Recognition of a DUF951 domain-containing protein by an antibody Fv

The target was a DUF951 domain-containing protein: MTGPQKFYLGDIVRMRKTHPCGSDRWEVLRVGMDFRIRCLGCGHLVMMPRRKFERAVRQVLGGPNRPPAEDTGTPAGAGS

The starting Fv, numbered sequentially along each chain, was: VH: EVQLQESGPSLVKPSQTLSLTCSVTGDSVSANSVSWIRKFPGNKLEYMGYINDDGDTAYHPSLKSRISITRDTSKNQHYLQLSSVTTEDTATYYCANGALYYWGEGTLVTVSA VL: DIVLTQSPATLSVTPGDSVSLSCRASQSIIELLHWYQQKSHESPRLLIKYADESISGIPSRFSGSGSGTDFTLSINSVETEDFGMYFCQQNLKTVLTFGGGTKLEIK

A model of the two together, with the target as the first chain:
Amino acid sequence: MTGPQKFYLGDIVRMRKTHPCGSDRWEVLRVGMDFRIRCLGCGHLVMMPRRKFERAVRQVLGGPNRPPAEDTGTPAGAGS
Amino acid sequence: EVQLQESGPSLVKPSQTLSLTCSVTGDSVSANSVSWIRKFPGNKLEYMGYINDDGDTAYHPSLKSRISITRDTSKNQHYLQLSSVTTEDTATYYCANGALYYWGEGTLVTVSA
Amino acid sequence: DIVLTQSPATLSVTPGDSVSLSCRASQSIIELLHWYQQKSHESPRLLIKYADESISGIPSRFSGSGSGTDFTLSINSVETEDFGMYFCQQNLKTVLTFGGGTKLEIK
Repeated sequence: MTGPQKFYLGDIVRMRKTHPCGSDRWEVLRVGMDFRIRCLGCGHLVMMPRRKFERAVRQVLGGPNRPPAEDTGTPAGAGS
Repeated sequence: EVQLQESGPSLVKPSQTLSLTCSVTGDSVSANSVSWIRKFPGNKLEYMGYINDDGDTAYHPSLKSRISITRDTSKNQHYLQLSSVTTEDTATYYCANGALYYWGEGTLVTVSA
Repeated sequence: DIVLTQSPATLSVTPGDSVSLSCRASQSIIELLHWYQQKSHESPRLLIKYADESISGIPSRFSGSGSGTDFTLSINSVETEDFGMYFCQQNLKTVLTFGGGTKLEIK
């Protein structure tokens, strides 16, 4: 069972289903209770509820507003 | 699998409108979105724009004032119009599916007085 | 605009050599980069999508790597049919851009 996942504006995600244009990469344009996303293959825009979006995402690939993996320094004594 | 084929005149005079057709066959779902790309003498590629499956378009900023991409879904055809051409618009013009996985053969258009 | 800089502009090799072609982006494009081959009088052919994903029907001697700003197309043991132009293309911004190309030619 996947836990809650944070999404940020400009995130690039890989969706579980391939869009008819042949691409599965999408850009997140709106976050919140509803998501707006754009297919990177053809520019198609979709609005969907957050829960539906979370189920449809296979992987978050990156984004300009994502915190770095080690954005605040690891506390002393913590593992990686 | 998708096949794309460009057609139109090979010679256009300056100040005229260049009009090309892209005919798409094969997987009809992939035919709903098309991009146009051109290759200049000297091997430079320029993405011109697209029309997506909802009919929305996006264009290269340098072409916005002169370009129109449209389609007729009943014919599986997409159209490129580029107005006010100059000799700098001489290029080989390609259509491709939205993801650029399948490309047409290309058609050379020469703009010459 | 995202500028893609390909190097070298020309690469002269003997069949059987292994080569690497470079593409550098002016800003991070994550892994949203495609590689195309274009031989004389042919349309571009997709070789690698999303930096490193293989394409059905493309020989396994072609491979890609990189992320962020630096990307590489590798060709193990170049064959005579491989000579031609190679282009990278970014897919992060709505208006796509291509690199200036690398010409692969026989030495």

All structures and effects on binding described here came from computation, and none was measured.

The first variant, VH S30H + VH S33A + VL N91Y, was predicted to impair binding severely, and no reliable complex emerged. The two serines had only grazed target P20 and C42, whereas VL N91 had lain against target L40 and hydrogen-bonded to its backbone. A tyrosine may have been too bulky there, although the three changes could not be separated.

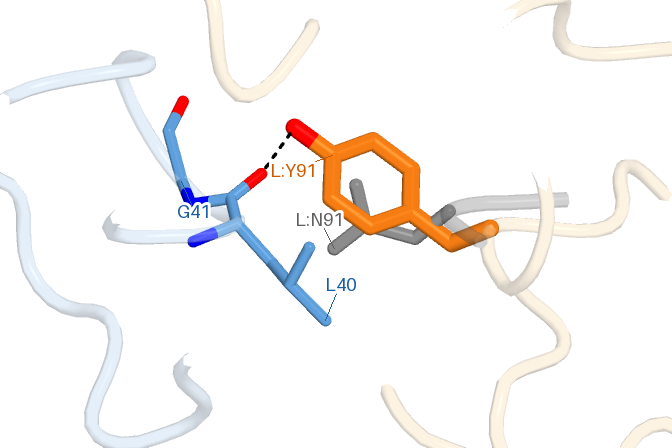
VL N91Y beside target L40 and G41, with the old side chain gray, the new one orange and target residues blue. Dashes in these pictures mark polar contacts in a single prediction; some don't hold up in repeat predictions, and the text doesn't count them.

VH S33N + VH N97G + VL N91D also gave a large predicted loss, with no dependable pose. VH S33 and N97 had been marginal neighbors of target C42 and C21. Aspartate resembles asparagine in shape but lacks its amide donor, so VL D91 may have been unable to keep the bond to the target L40 backbone.

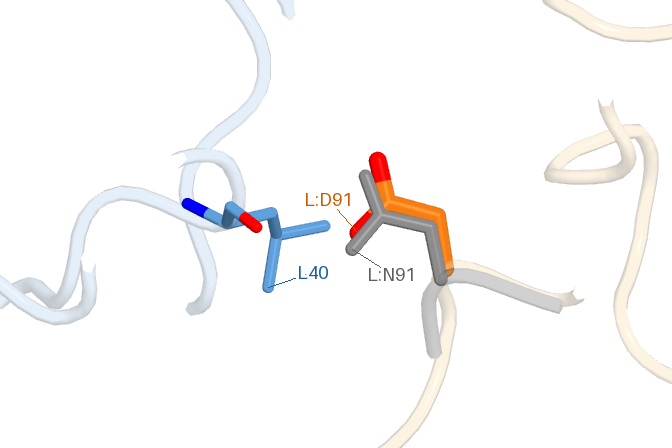
VL N91D near target L40, with the variant laid onto the earlier pose.

With VH N52T + VH D53K, the modelled interaction became far weaker and the Fv could not be placed with confidence. In CDR-H2, N52 had hydrogen-bonded to the backbone of target G43, while D53 had bonded to and rested against target H44. Replacing that short acid with a long, positive lysine plausibly disrupted the histidine contact.

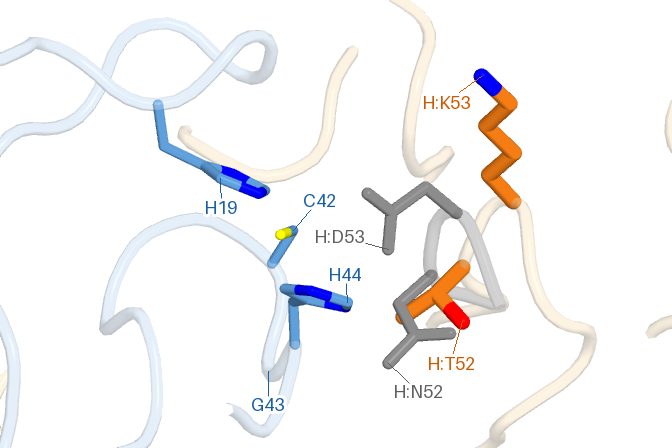
VH N52T + VH D53K near target C42, G43 and H44, superposed on the earlier pose.

A large predicted loss followed VH N52V + VL L32V + VL L92H, and the binding geometry became uncertain. Valine could not supply the side-chain bond of VH N52. VL L32 had covered target I12 and L40, and VL L92 had also met I12, so a shorter and a more polar residue probably suited this hydrophobic patch less well.

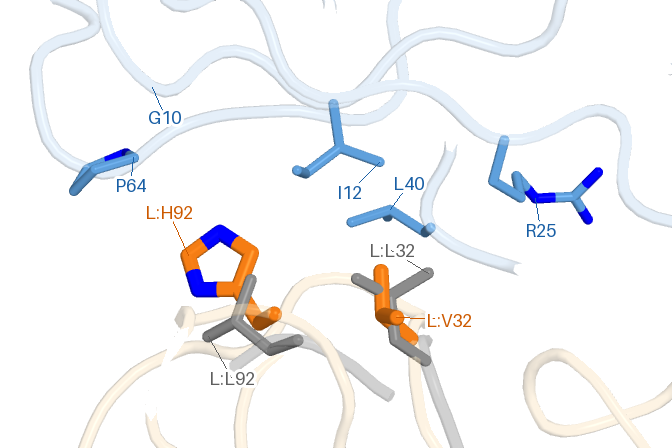
VL L32V + VL L92H with target I12, R25 and L40.

VH V29I + VH V34I + VH N52T left predicted binding about the same, and the parent sequence was retained. VH I29 met target P20 as valine had, and VH position 34 still made no lasting contact. VH T52 traded the hydrogen bond to target G43 for packing, while VH S33 settled against target C42. Threonine thus appeared tolerable, casting suspicion on VH D53K in the earlier pair.

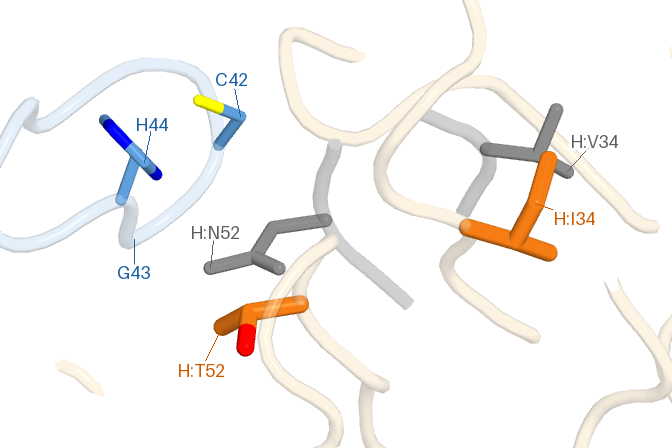
VH N52T + VH V34I with target C42, G43 and H44.

The combination VH Y50V + VL L32Y + VL Y50D was predicted to impair binding greatly and yielded no trustworthy structure. VH Y50 had lain over target G43, and VL Y50 had hydrogen-bonded to target S23 and packed against R25. Both rings were removed while another replaced the leucine beside target I12 and L40, so lost surface and new crowding were both possible causes.

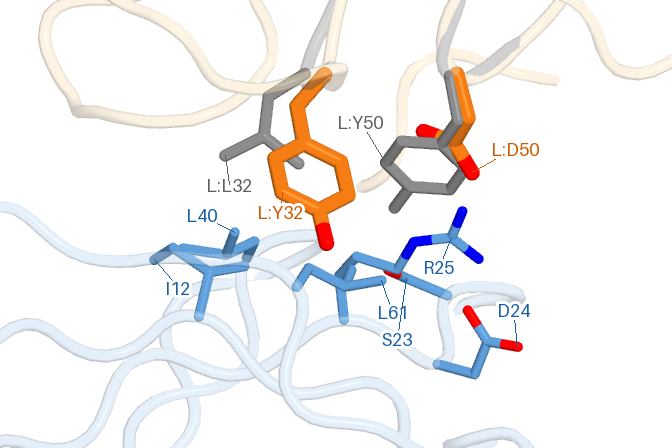
VL L32Y + VL Y50D near target I12, S23, R25 and L40, overlaid on the earlier pose.

VH D54E + VH A99P + VL I30Y produced a large predicted gain and became the parent sequence. Where VH D54 had scarcely reached the target, the longer glutamate packed against H44 and hydrogen-bonded to the L45 backbone. VH P99 gave up alanine's backbone bond to target G41 but fitted against both C21 and G41, perhaps also stiffening CDR-H3. VL Y30 kept target I12 and G62 and exchanged L61 for G63. In addition, VH N52 bonded to the target C42 backbone and VL E31 picked up target L61. No single change could be credited.

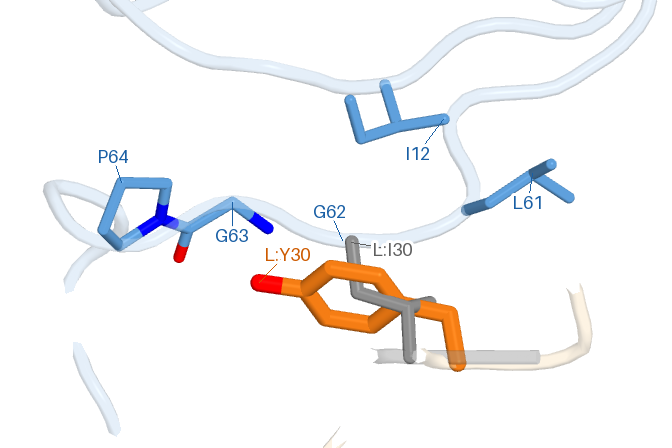
VL I30Y with target I12, L61, G62 and G63.

Predicted binding hardly moved with VH N52T + VH D56N + VL Y30I, which was not carried forward. VH T52 packed against target G43 without asparagine's hydrogen bonds, but VH S33 took over the bond to the target C42 backbone. VH N56 merely brushed target L45, and VL I30 regained target L61 as VL E31 lost it. The tyrosine therefore seemed dispensable to the preceding gain.

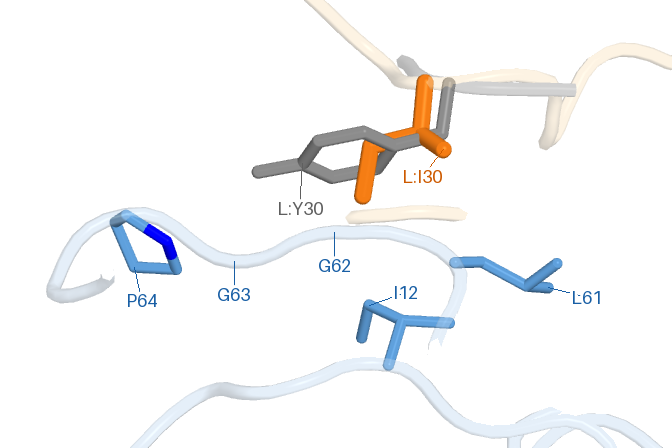
VL Y30I with target I12, L61, G62 and G63.

For VH Y101L + VL Y30P + VL L92D, the modelled interaction was much weaker, with no credible pose. VH Y101 had covered target G22, and both VL residues had touched target I12. A charged aspartate beside that isoleucine was probably unfavorable, and proline may have distorted CDR-L1.

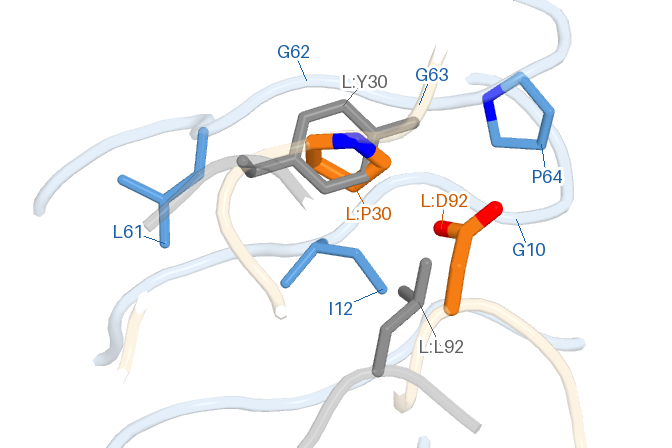
VL Y30P + VL L92D with target I12, G62 and G63.

VH S33R + VH P99D + VL L32Y brought a steep predicted loss and left the pose unresolved. The changes put a long cation beside target C42, an acid where proline had met target C21 and G41, and a large ring where leucine had nestled among target I12, R25 and L40. Any of these could have spoiled the fit.

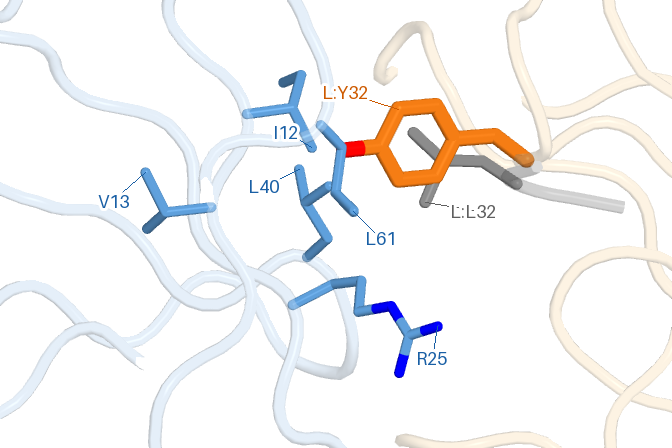
VL L32Y near target I12, R25 and L40, with the variant placed on the earlier pose.

VH G98A + VL L32Y was likewise predicted to impair binding sharply, again without a reliable complex. VH G98 had skimmed target G41 and C42, where even a methyl group might have been awkward. Every variant containing VL L32Y had now fared badly, suggesting too little room for tyrosine, although it was never tried alone.

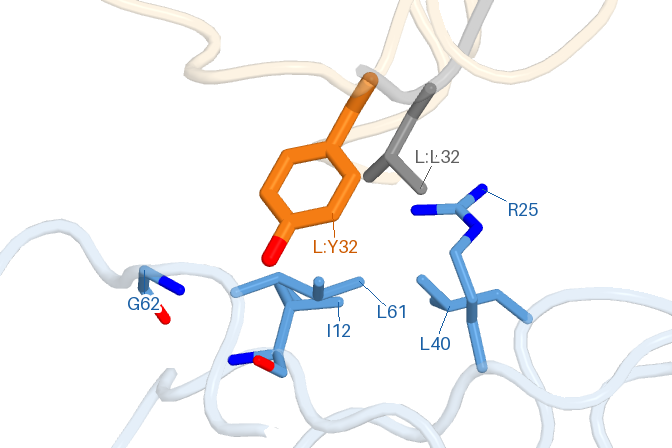
VL L32Y with target I12, R25, L40 and L61.

The modelled interaction weakened with VH P99N + VL Y30I + VL E31D. VH N99 hydrogen-bonded to the backbones of target C21 and G41 but lost proline's packing against C21, and VH E54 let go of target H44 and L45. VL D31 kept the salt bridge to target R25, while target L61 passed from VL position 31 to I30. Since VL Y30I had been tolerated before, losing the proline was a plausible cause, despite the new bonds.

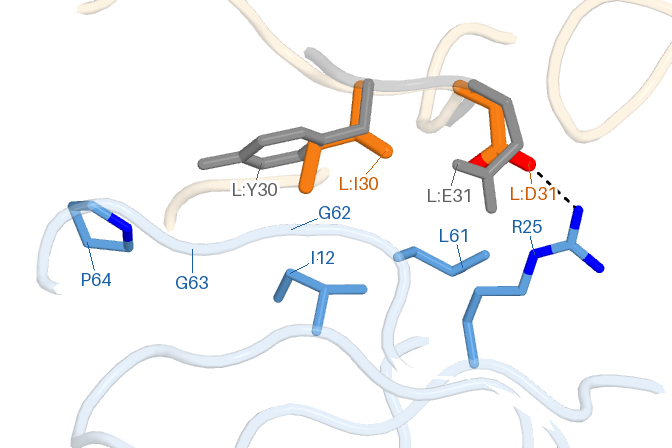
VL Y30I + VL E31D with target I12, R25 and L61.

VH N52T + VL Y30I + VL E31I led to a large predicted loss, and no convincing pose was found. The first two changes had already appeared together in a neutral variant. That pointed to VL E31I, which removed the carboxylate paired with target R25 and offered the arginine only hydrocarbon.

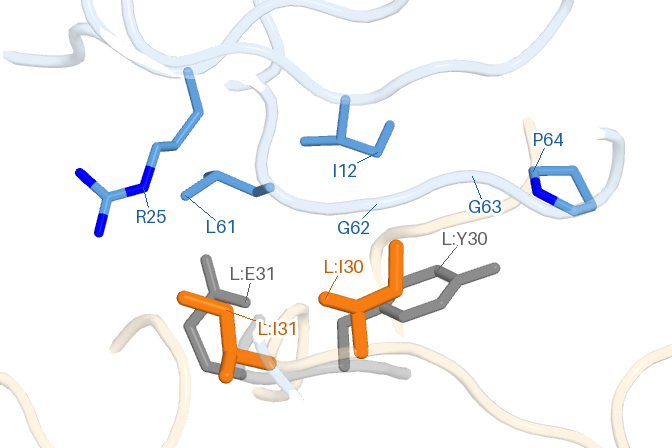
VL Y30I + VL E31I with target I12, R25 and L61.

Binding was predicted to be heavily impaired by VH N52M + VH D53G + VL E53D, whose placement was uncertain. Methionine could not reproduce asparagine's bonds to target C42 and G43, and glycine left no side chain for target H44. VL E53 had formed salt bridges with target R14 and R25, which a shorter acid might not have spanned.

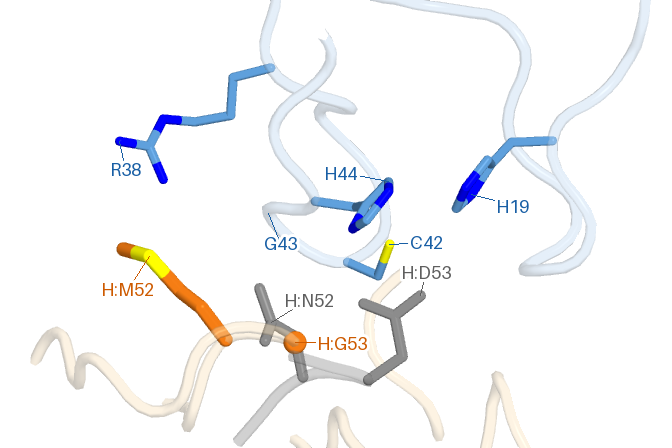
VH N52M + VH D53G with target C42, G43 and H44.

VH S30R + VL N91S was predicted to improve binding and was adopted as the parent sequence. VH S30 had by then been hydrogen-bonded to the target P20 backbone, whereas arginine only grazed P20 and C21. VL S91 similarly gave up the bond and packing to target L40, retaining a faint contact. The contacts did not explain the gain, but neither bond was evidently required.

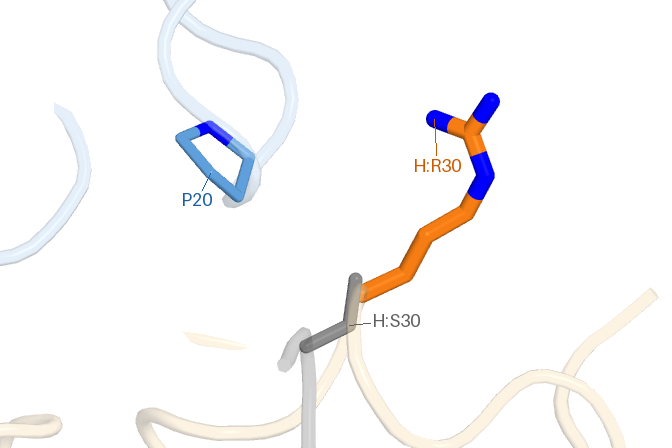
VH S30R beside target P20.

With VH D53P + VH N97D + VH P99A, the modelled interaction grew much weaker. VH P53 packed against target C42 and H44 without the hydrogen bond to the histidine, and VH D97 lost the bond that asparagine had been making to the target C21 backbone. VH A99 recovered its backbone bond to target G41 but left C21. VH N52 and Y101 also lost their hold on target C42 and G22, respectively. New contacts from VH V29 and R30 to target P20 and C21 apparently did not compensate.

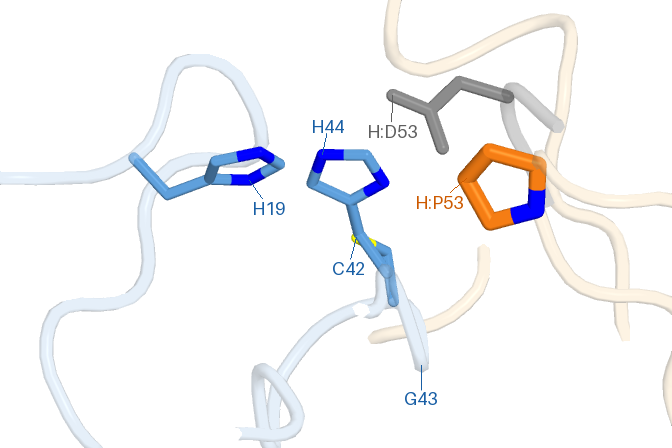
VH D53P with target C42, G43 and H44.

VH N52V + VH P99E + VH Y101M caused a large predicted loss, and the Fv adopted a different pose. The old residues had engaged target C21, G22, G41, C42 and G43, but none of the new ones made a persistent contact. Removing these polar and ring-shaped side chains together probably undid the fit to the target's glycine-rich loops.

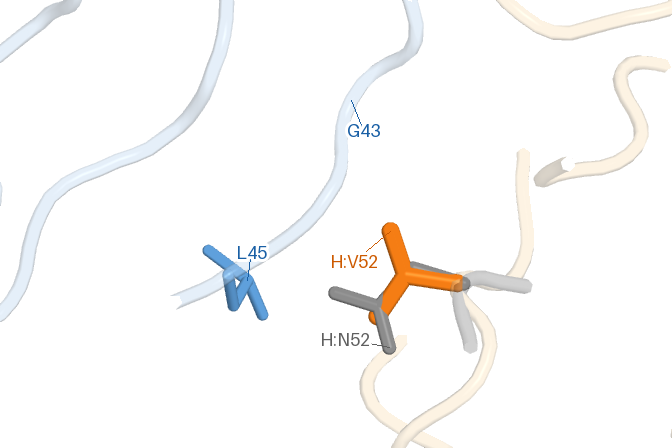
VH N52V near target G43 and L45, with the old binder laid onto the new pose.

The modelled interaction became stronger with VH N52T + VL E31D + VL Y50H, and these changes were kept. VH T52 again replaced hydrogen bonds with packing against target G43, while VH S33 bonded to and packed against target C42. VL D31 preserved the salt bridge to target R25 but lost L61. VL H50 stayed against R25 without tyrosine's bond to target S23, and VH E54 no longer packed against target H44. The first two changes had not previously accompanied a gain, which hinted at a role for the histidine, though the contacts offered no clear explanation.

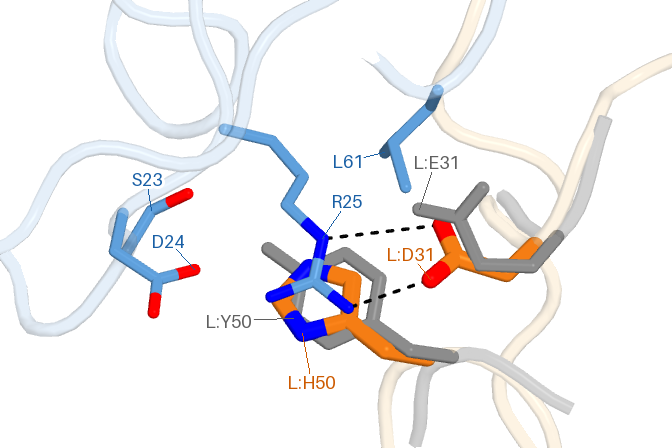
VL Y50H + VL E31D with target S23, R25 and L61.

This variant was the best overall, with a confidently modelled interface and a large predicted gain over the start. It carried VH S30R + N52T + D54E + A99P and VL I30Y + E31D + Y50H + N91S.

Its sequence was: VH: EVQLQESGPSLVKPSQTLSLTCSVTGDSVRANSVSWIRKFPGNKLEYMGYITDEGDTAYHPSLKSRISITRDTSKNQHYLQLSSVTTEDTATYYCANGPLYYWGEGTLVTVSA VL: DIVLTQSPATLSVTPGDSVSLSCRASQSIYDLLHWYQQKSHESPRLLIKHADESISGIPSRFSGSGSGTDFTLSINSVETEDFGMYFCQQSLKTVLTFGGGTKLEIK

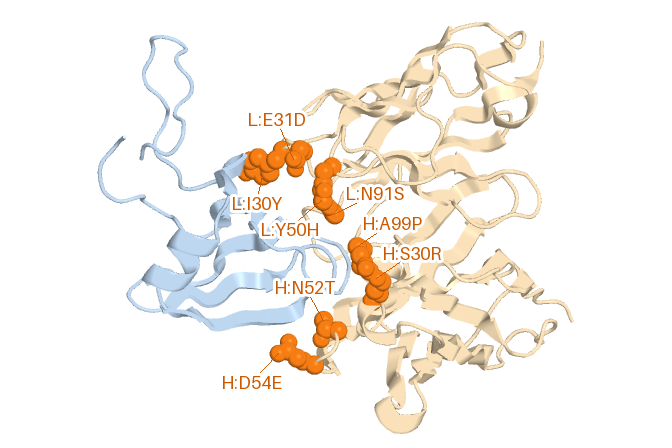
The final complex, with the target pale blue, the binder pale orange and side chains that differ from the start as orange spheres.

The predictions favored acids facing the target's arginines: aspartate or glutamate at VL 31 for R25, and glutamate at VL 53 for R14 and R25, with histidine or tyrosine at VL 50 lying against R25. The hydrophobic patch at target I12 and L40 was best served by leucines at VL 32 and 92, with tyrosine or isoleucine at VL 30. Around target C21, G22 and G41 to H44, the favored VH residues were S33, T52 or N52, D53 and N97 for close, largely polar contacts, and P99 and Y101 for packing. VH E54 and R30 and VL S91 accompanied gains without being isolated.

Although always tested in combination, the changes disfavored by the predictions included tyrosine at VL 32, charge at VL 92 or VH 99, valine or methionine at VH 52, and loss of the acid at VL 31 or VH 53. Extra hydrogen bonds alone were a poor guide, since predicted gains came even where some were given up.